# Side-chain swaps in a nanobody against a TfoX/Sxy family protein

The target is a TfoX/Sxy family protein from Alphaproteobacteria.

Target sequence: MAITQNDIDMVLELFDPLAPIKYRKMMGGLTIYAANVTFAIHDPDNGIYLKSDDQTHQFFEDEDLYKFEFEKKDGSVATMNYYPMPERCYDDPEELEVWARRSLDVALRAKAKKKPKKKKP

Starting nanobody, numbered sequentially rather than by an antibody scheme: EVQLVESGGGLVQAGESLRLSCAASGSITFIYKAGWYRQPPGKQREGVAAITYRDRTDYAESVKGRFAISKANAKNTVYLQMNSLRPEDTAVYYCKVVSGGRSYWGQGTQVTVSS

Here is the predicted structure of the unmutated complex.
């Protein structure tokens, strides 16, 4: 089933500790923003994924989680630097904030690496 | 390893009811979202019903008011109550569970509704 208003409302409520939260519908899912950077996605087939980088991927792998994978048109498999959010985050706001802020930091590092920014959040 | 086992399908008369069950293996401890899909003969698979971990439900228009999805978290089981069945509900029904960032599918159970 496609993304519903129930899915959107759930995401906004879940990430309230990092409010204000913005979203954009893309490719049948949601891209989720805090501080004007993307830190998470919601995929209707796979749930919520959090952004990762070289500094953070081990935290996810210690939880026995794997990067998001997708199949290209030629049949090969590619990955994105996103991991499933740990399950306990859904019922533990303190855990959710720890993990979500870690991924927000990933997004902020990626933005700073590209170029000096001119806008303020 | 995760496996989903559907049960409860069969042959019924129009107007009767069936209840489908989908039991997830013990390695699934949290259901983020679950759903039922169906594939009518000669047609594409279509979404029927979905339920989130906060028990919010969504239904296809063709089944709204007749079908009800539910889950029992303690049993890792998802149900589809199908009332007022019609011949056009004839299909193979598949359970889908989203857990741990992955989707899992059952093998399907046949539902046949005769007029």
């Amino acid at each position: 089933m496609a993304i519903t208003q129930n899915d959107i409302d759930m995401v906004l409520e879940l990430f309230d500790p990092l409010a204000p939260i913005k979203y954009r519908k893309m490719m049948g899912g949601l891209t989720i923003y805090a501080a004007n950077v993307t830190f998470a996605i919601h995929d209707p087939d796979n749930g919520i994924y959090l952004k990762s980088d070289d500094q953070t991927h081990q935290f996810f792998e210690d939880e026995d989680l794997y990067k998001f994978e997708f199949e290209k048109k030629d049949g090969s498999v590619a990955t994105m630097n996103y991991y499933p959010m740990p399950e306990r985050c859904y019922d533990d706001p303190e855990e959710l904030e720890v993990w979500a802020r870690r991924s927000l930091d990933v997004a902020l590092r990626a933005k700073a690496k590209k170029k000096p920014k001119k806008k303020k959040p | 390893e995760v496996q989903l086992v559907e049960s409860g399908g069969g042959l019924v008369q129009a107007g009767e009811s069936l209840r489908l069950s989908c039991a997830a293996s013990g390695s699934i401890t949290f259901i983020y979202k679950a759903g039922w899909y169906r594939q009518p003969p000669g047609k594409q698979r279509e979404g029927v019903a979905a339920i989130t971990y906060r028990d919010r439900t969504d239904y296809a228009e063709s089944v709204k008011g007749r079908f009800a999805i539910s889950k029992a978290n303690a049993k890792n089981t998802v149900y589809l109550q199908m009332n007022s069945l019609r011949p056009e509900d004839t299909a193979v029904y598949y359970c889908k569970v989203v857990s741990g960032g992955r989707s899992y599918w059952g093998q399907g159970t046949q539902v046949t509704v005769s007029s």

Nothing here has been measured: all structures and effects on binding are computed predictions.

## Design 1: Gly100 to Tyr

Once Gly100 in CDR3 is swapped to Tyr, the binder is predicted to grip the target far more loosely. The glycine only grazes target Pro84 and Glu87, and the variant cannot be placed reliably on the target. A bulky ring may be hard for this loop to accommodate. The starting nanobody remains the parent sequence, the one on which further swaps are made.

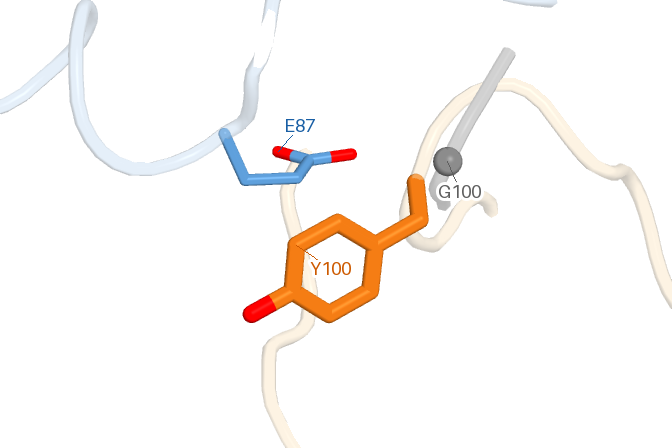
Binder Gly100 (gray) to Tyr (orange), with target Glu87 in blue. The close-ups each come from a single predicted structure, whose polar contacts are dashed; the text follows the consensus of the predictions, so the two can differ.

## Design 2: Gly101 to Met

Swapping the neighboring Gly101 to Met has an unfavorable computed effect on binding. The glycine backbone hydrogen-bonds to target Tyr49. The methionine variant has no dependable binding geometry, so contacts cannot explain the loss, and the swap is dropped.

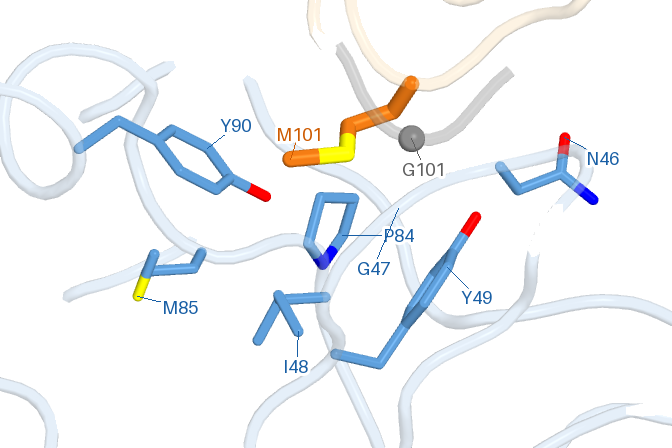
Binder Gly101 to Met, with target Asn46, Tyr49 and Pro84.

## Design 3: Tyr53 to Arg

If the binder acquires Tyr53 to Arg in CDR2, the complex is expected to be much less stable. The tyrosine lies against target Met10 and Tyr90, whereas the arginine variant finds no convincing placement. A flexible, charged side chain is probably a poor substitute for a ring on this largely nonpolar patch.

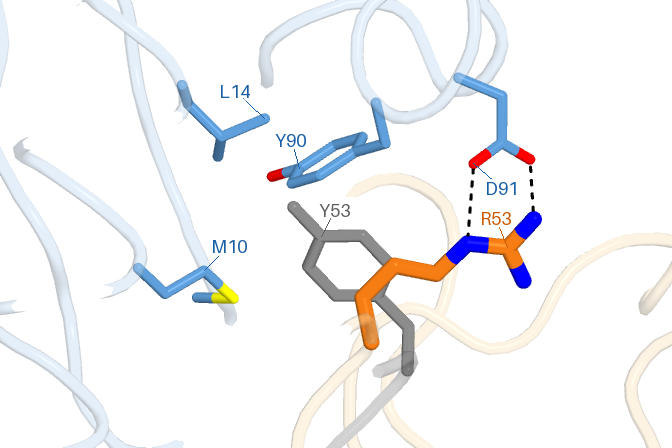
Binder Tyr53 to Arg, with target Met10, Leu14, Tyr90 and Asp91.

## Design 4: Tyr32 to Lys

For the Tyr32 to Lys variant, predicted affinity falls steeply. This CDR1 tyrosine nestles among target Met10, His42, Gly47, Ile48 and Tyr90 and hydrogen-bonds to His42. No trustworthy complex emerges with lysine, which presumably cannot reproduce the ring's broad contact and brings a charge that is costly to bury.

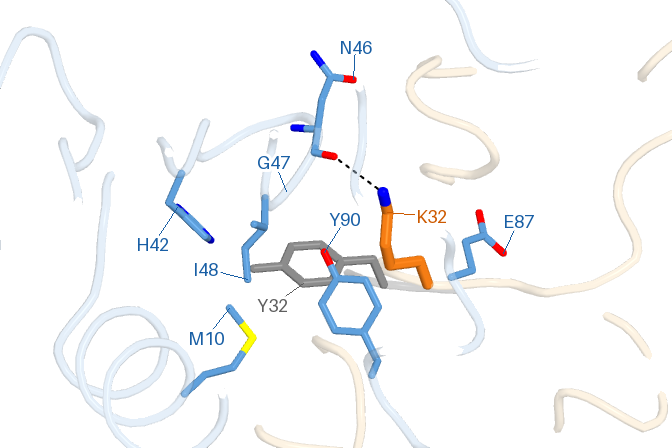
Binder Tyr32 to Lys, with target Met10, His42, Gly47 and Tyr90.

## Design 5: Val98 to Gly

With Val98 to Gly in place in CDR3, modelled binding is stronger than for the parent sequence. Valine rests against target Asp45 and Asn46, which glycine hardly reaches. Binder Tyr32 now contacts both, and binder Lys33 gains a hydrogen bond to the backbone of target Pro44, although binder Ser103 loses its bond to the backbone of target Asp45.

Removing the branched side chain may let this target loop settle closer to CDR1. This design becomes the parent sequence.

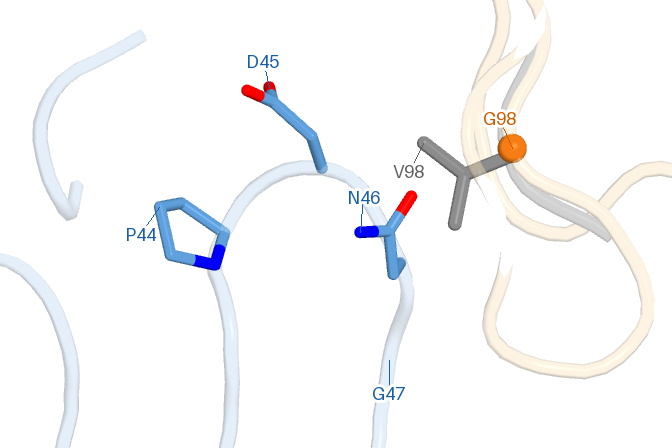
Binder Val98 to Gly, with target Pro44, Asp45, Asn46 and Gly47.

## Design 6: Tyr32 to Val

Once Tyr32 is swapped to Val, the binder is expected to hold the target more loosely than the new parent sequence does. Tyrosine touches target Met10, Asp45, Asn46, Gly47 and Tyr90 and hydrogen-bonds to His42. Valine keeps only the Tyr90 contact, apparently being too short to span the site.

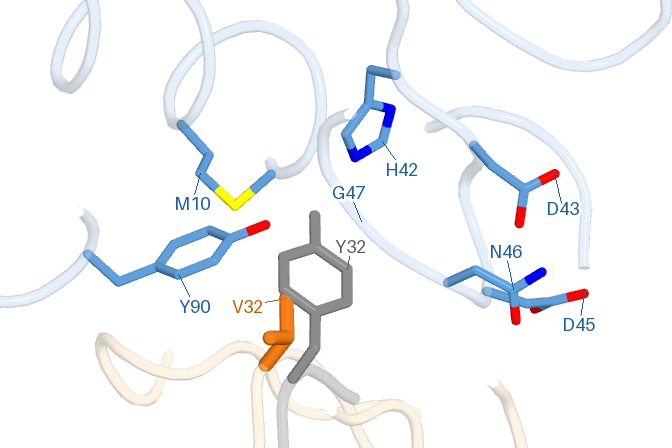
Binder Tyr32 to Val, with target Met10, His42, Asp45 and Tyr90.

## Design 7: Gly101 to Trp

The computed effect of Gly101 to Trp on binding is neutral. The backbone hydrogen bond to target Tyr49 gives way to contacts with target Leu65, Tyr66 and Pro84. Among other gains, binder Gly100 forms a main-chain hydrogen bond with target Asn46. The new contacts may merely offset the lost bond and the cost of fitting a large ring. The parent sequence keeps Gly101.

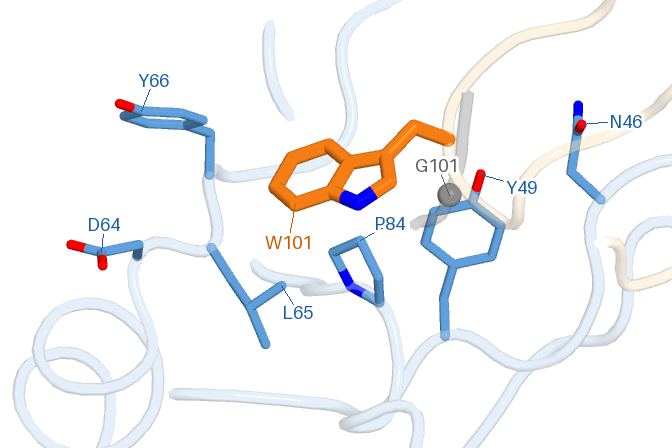
Binder Gly101 to Trp, with target Tyr49, Leu65, Tyr66 and Pro84.

## Design 8: Gly98 to Phe

If the binder acquires Gly98 to Phe, the predicted complex is far less stable. Glycine only brushes target Asp45 and Asn46, and the phenylalanine variant has no well-defined bound position. Since valine also does less well than glycine, there is probably little room for a side chain here.

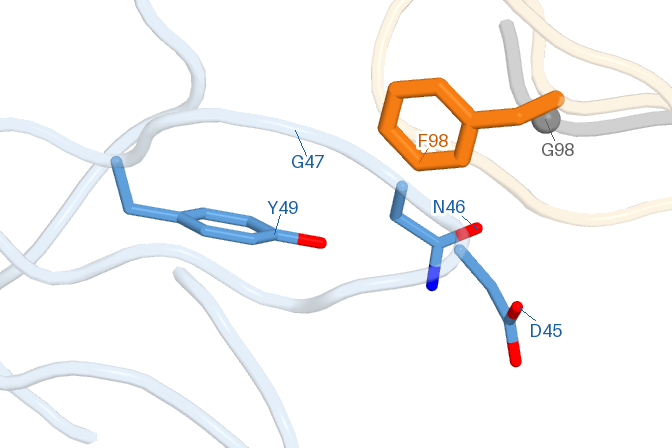
Binder Gly98 to Phe, overlaid on the parent sequence's pose, with target Asp45, Asn46, Gly47 and Tyr49.

## Design 9: Gly100 to Tyr

For Gly100 to Tyr, now made alongside Gly98, predicted affinity falls. The glycine backbone hydrogen-bonds to target Glu87. Tyrosine instead bonds to that residue's backbone and lies against target Leu65, Pro84 and Glu87. Binder Arg56 gains a bond to the backbone of target Asn6, but binder Thr29 loses its bond to target Glu87.

Tyrosine is disfavored in both backgrounds, which suggests that glycine's small size or flexibility is worth more than the added contact.

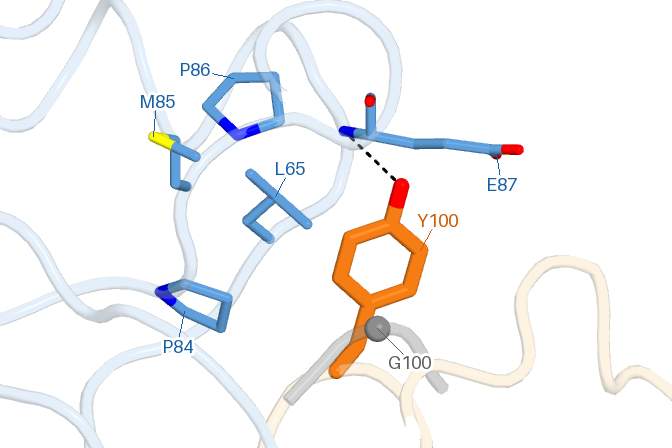
Binder Gly100 to Tyr, with target Leu65, Pro84 and Glu87.

## Design 10: Tyr32 to Ser

With Tyr32 to Ser in place, modelled binding is much weaker, and the binder's position on the target becomes uncertain. Serine retains a hydroxyl but holds it near the backbone. It probably can neither reach target His42 nor fill the ring's space beside target Met10 and Tyr90.

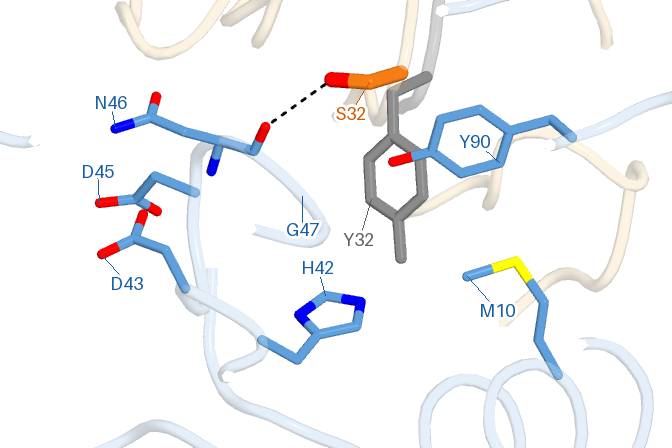
Binder Tyr32 to Ser, with target Met10, His42, Asn46 and Tyr90.

## Design 11: Phe30 to Arg

Once Phe30 in CDR1 is swapped to Arg, the predicted grip on the target is far looser. Phenylalanine leans on target Glu87 and Tyr90. Arginine still touches Glu87, adds a backbone hydrogen bond to it and forms a salt bridge with target Asp91, but loses Tyr90. Binder Lys33 also parts from target Pro44. The new charge pair, which must compete with water, seems not to repay the lost aromatic contact.

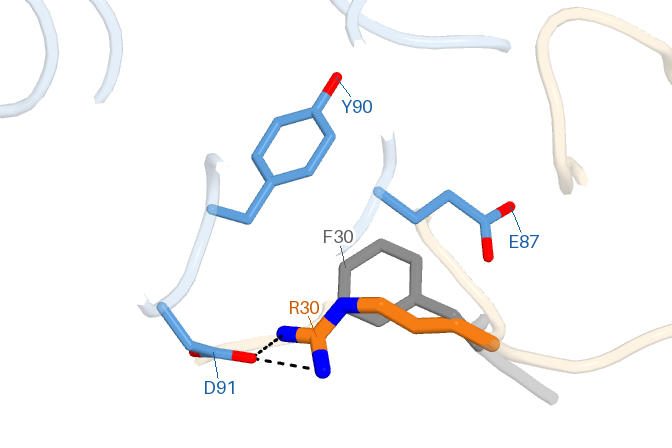
Binder Phe30 to Arg, with target Glu87, Tyr90 and Asp91.

## Design 12: Ser99 to Pro

Swapping Ser99 to Pro in CDR3 has a strongly unfavorable computed effect on binding. Both residues make only glancing contact with target Glu87, so direct contacts do not explain it. Elsewhere, binder Gly101 gains a main-chain bond with target Asn46, and binder Lys33 loses contact with target Pro44. Proline restricts the backbone and may force an unsuitable loop shape.

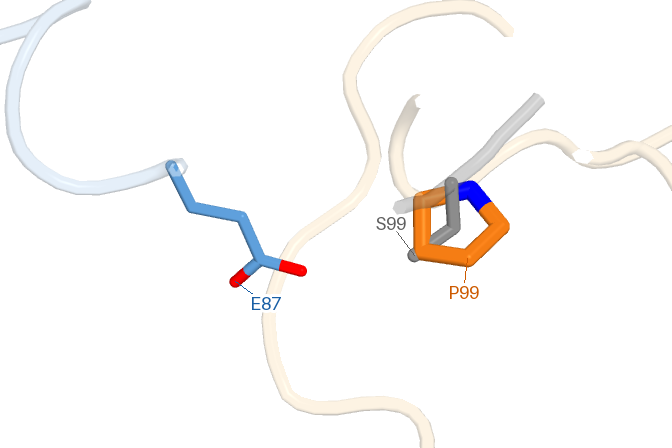
Binder Ser99 to Pro, with target Glu87.

## Design 13: Thr29 to Asn

If the binder acquires Thr29 to Asn in CDR1, the complex is expected to be about as stable as before. Threonine hydrogen-bonds to target Glu87, while asparagine scarcely meets it. That bond therefore appears to contribute little, perhaps because water readily replaces it. The swap is not carried forward.

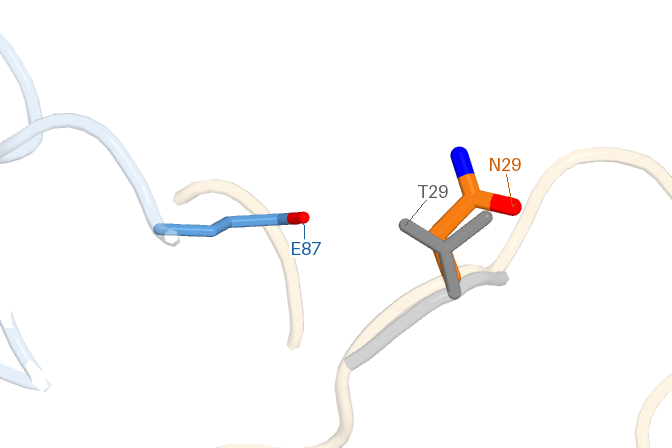
Binder Thr29 to Asn, with target Glu87.

## Design 14: Tyr53 to Gly

For the Tyr53 to Gly variant, predicted affinity drops sharply. The swap removes the ring that covers target Met10 and Tyr90, and no reliable bound arrangement results. Lost nonpolar contact is the likely cause, possibly compounded by a floppier CDR2.

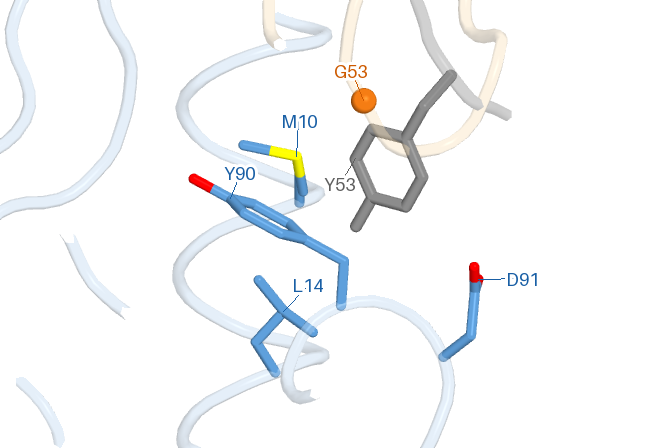
Binder Tyr53 to Gly, with target Met10, Leu14 and Tyr90.

## Design 15: Tyr53 to Met

With Tyr53 to Met in place, modelled binding is weaker than for the parent sequence. Methionine keeps the contact with target Tyr90 but not the one with target Met10. The penalty is milder than for arginine or glycine, suggesting that a nonpolar chain can do part of the flat ring's job.

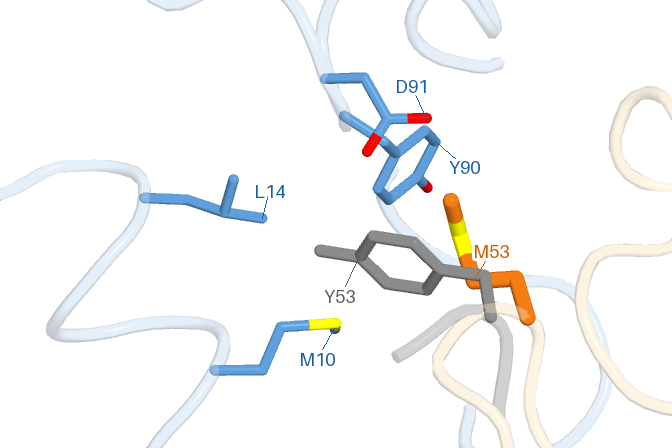
Binder Tyr53 to Met, with target Met10, Leu14 and Tyr90.

## Design 16: Arg56 to Ser

Once Arg56 in CDR2 is swapped to Ser, the binder is predicted to grip the target more tightly. Arginine touches target Asn6 and forms a salt bridge with target Glu13. Serine gives up the bridge but stays against Asn6 and hydrogen-bonds to it. Binder Arg54 gains contact with target Met10, binder Lys33 trades a salt bridge with target Asp7 for contact with target Asp45, and binder Tyr37 loses its packing against target Met1.

A short polar residue may fit this target helix better, though the benefit could also lie in the surrounding shifts. This design becomes the parent sequence.

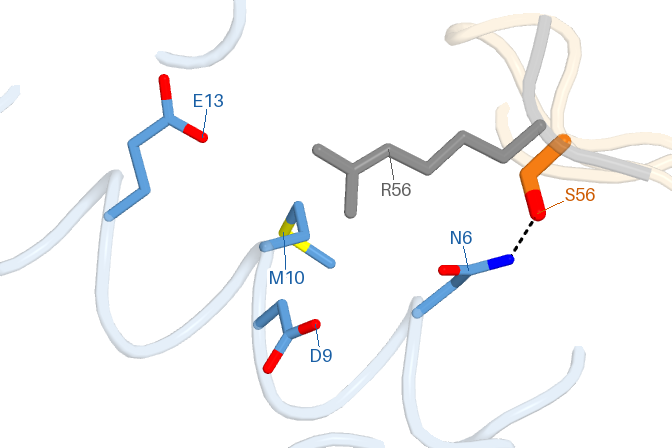
Binder Arg56 to Ser, with target Asn6, Asp9, Met10 and Glu13.

## Design 17: Tyr53 to Ser

The computed effect of Tyr53 to Ser on binding is strongly unfavorable. In this parent sequence the tyrosine rests on target Tyr90 alone, and serine makes no lasting contact. Binder Ser99 and Gly100 gain hydrogen bonds to target Glu87, while binder Lys33 leaves target Asp45. The added polar bonds apparently cannot replace the ring.

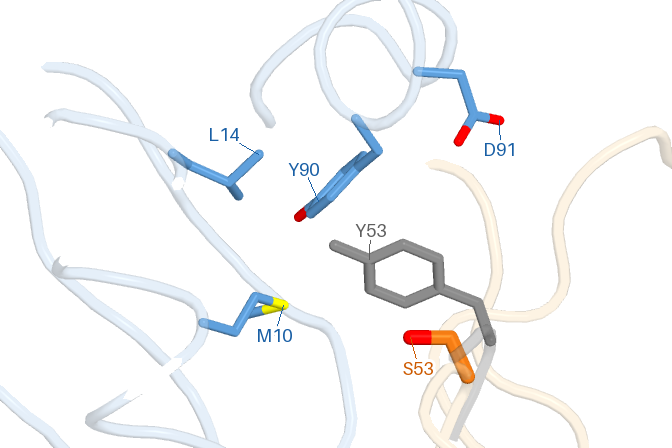
Binder Tyr53 to Ser, with target Met10, Tyr90 and Asp91.

## Design 18: Tyr32 to Trp

If the binder acquires Tyr32 to Trp, the modelled complex is much less stable. Tryptophan touches target Met10, His42, Asn46, Gly47 and Tyr90, but lacks tyrosine's hydrogen bond to His42 and its contact with target Asp45. Binder Lys33 also loses Asp45, and binder Ser56 loses its bond to target Asn6. Aromatic character alone seems insufficient: ring size and hydroxyl placement probably both matter.

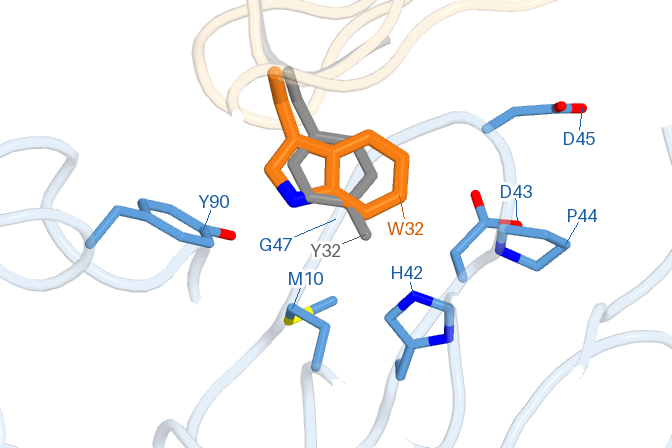
Binder Tyr32 to Trp, with target Met10, His42, Asp45 and Tyr90.

## The resulting nanobody

The best design overall is design 16, which combines Val98 to Gly with Arg56 to Ser. It is predicted to bind far better than the starting nanobody, with moderate confidence in the modelled interface.

Final sequence: EVQLVESGGGLVQAGESLRLSCAASGSITFIYKAGWYRQPPGKQREGVAAITYRDSTDYAESVKGRFAISKANAKNTVYLQMNSLRPEDTAVYYCKVGSGGRSYWGQGTQVTVSS

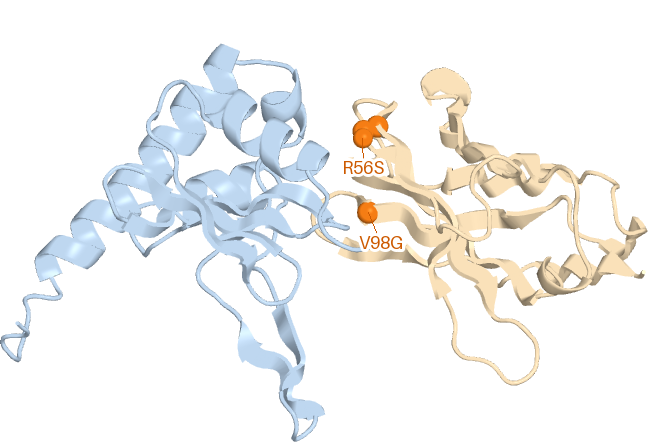
The whole final complex, with the target pale blue, the binder pale orange and the changed binder positions 56 and 98 as orange spheres.

## What this target wants from a binder

The predictions favor an aromatic cluster of binder Phe30, Tyr32 and Tyr53 around target Tyr90. Position 32 prefers tyrosine, which also reaches target Met10 and the Asp45 to Gly47 stretch while hydrogen-bonding to target His42. Every replacement tried in this cluster lowers predicted binding, with the nonpolar Val32 and Met53 costing least.

Around the cluster, small binder residues are favored: glycine at 98 beside target Asp45 and Asn46, glycine at 100, and serine at 56 against target Asn6. Position 29 tolerates asparagine, and position 101 tolerates tryptophan but not methionine. The final model also has salt bridges from binder Arg54 to target Glu13 and from binder Lys96 to target Asp45, although no swap tests their worth.

The predictions argue against charged or small residues in the aromatic cluster, tryptophan at 32, bulk at 98 or 100, and proline at 99. They favor keeping the three rings in place and leaving room around them over simply adding contacts.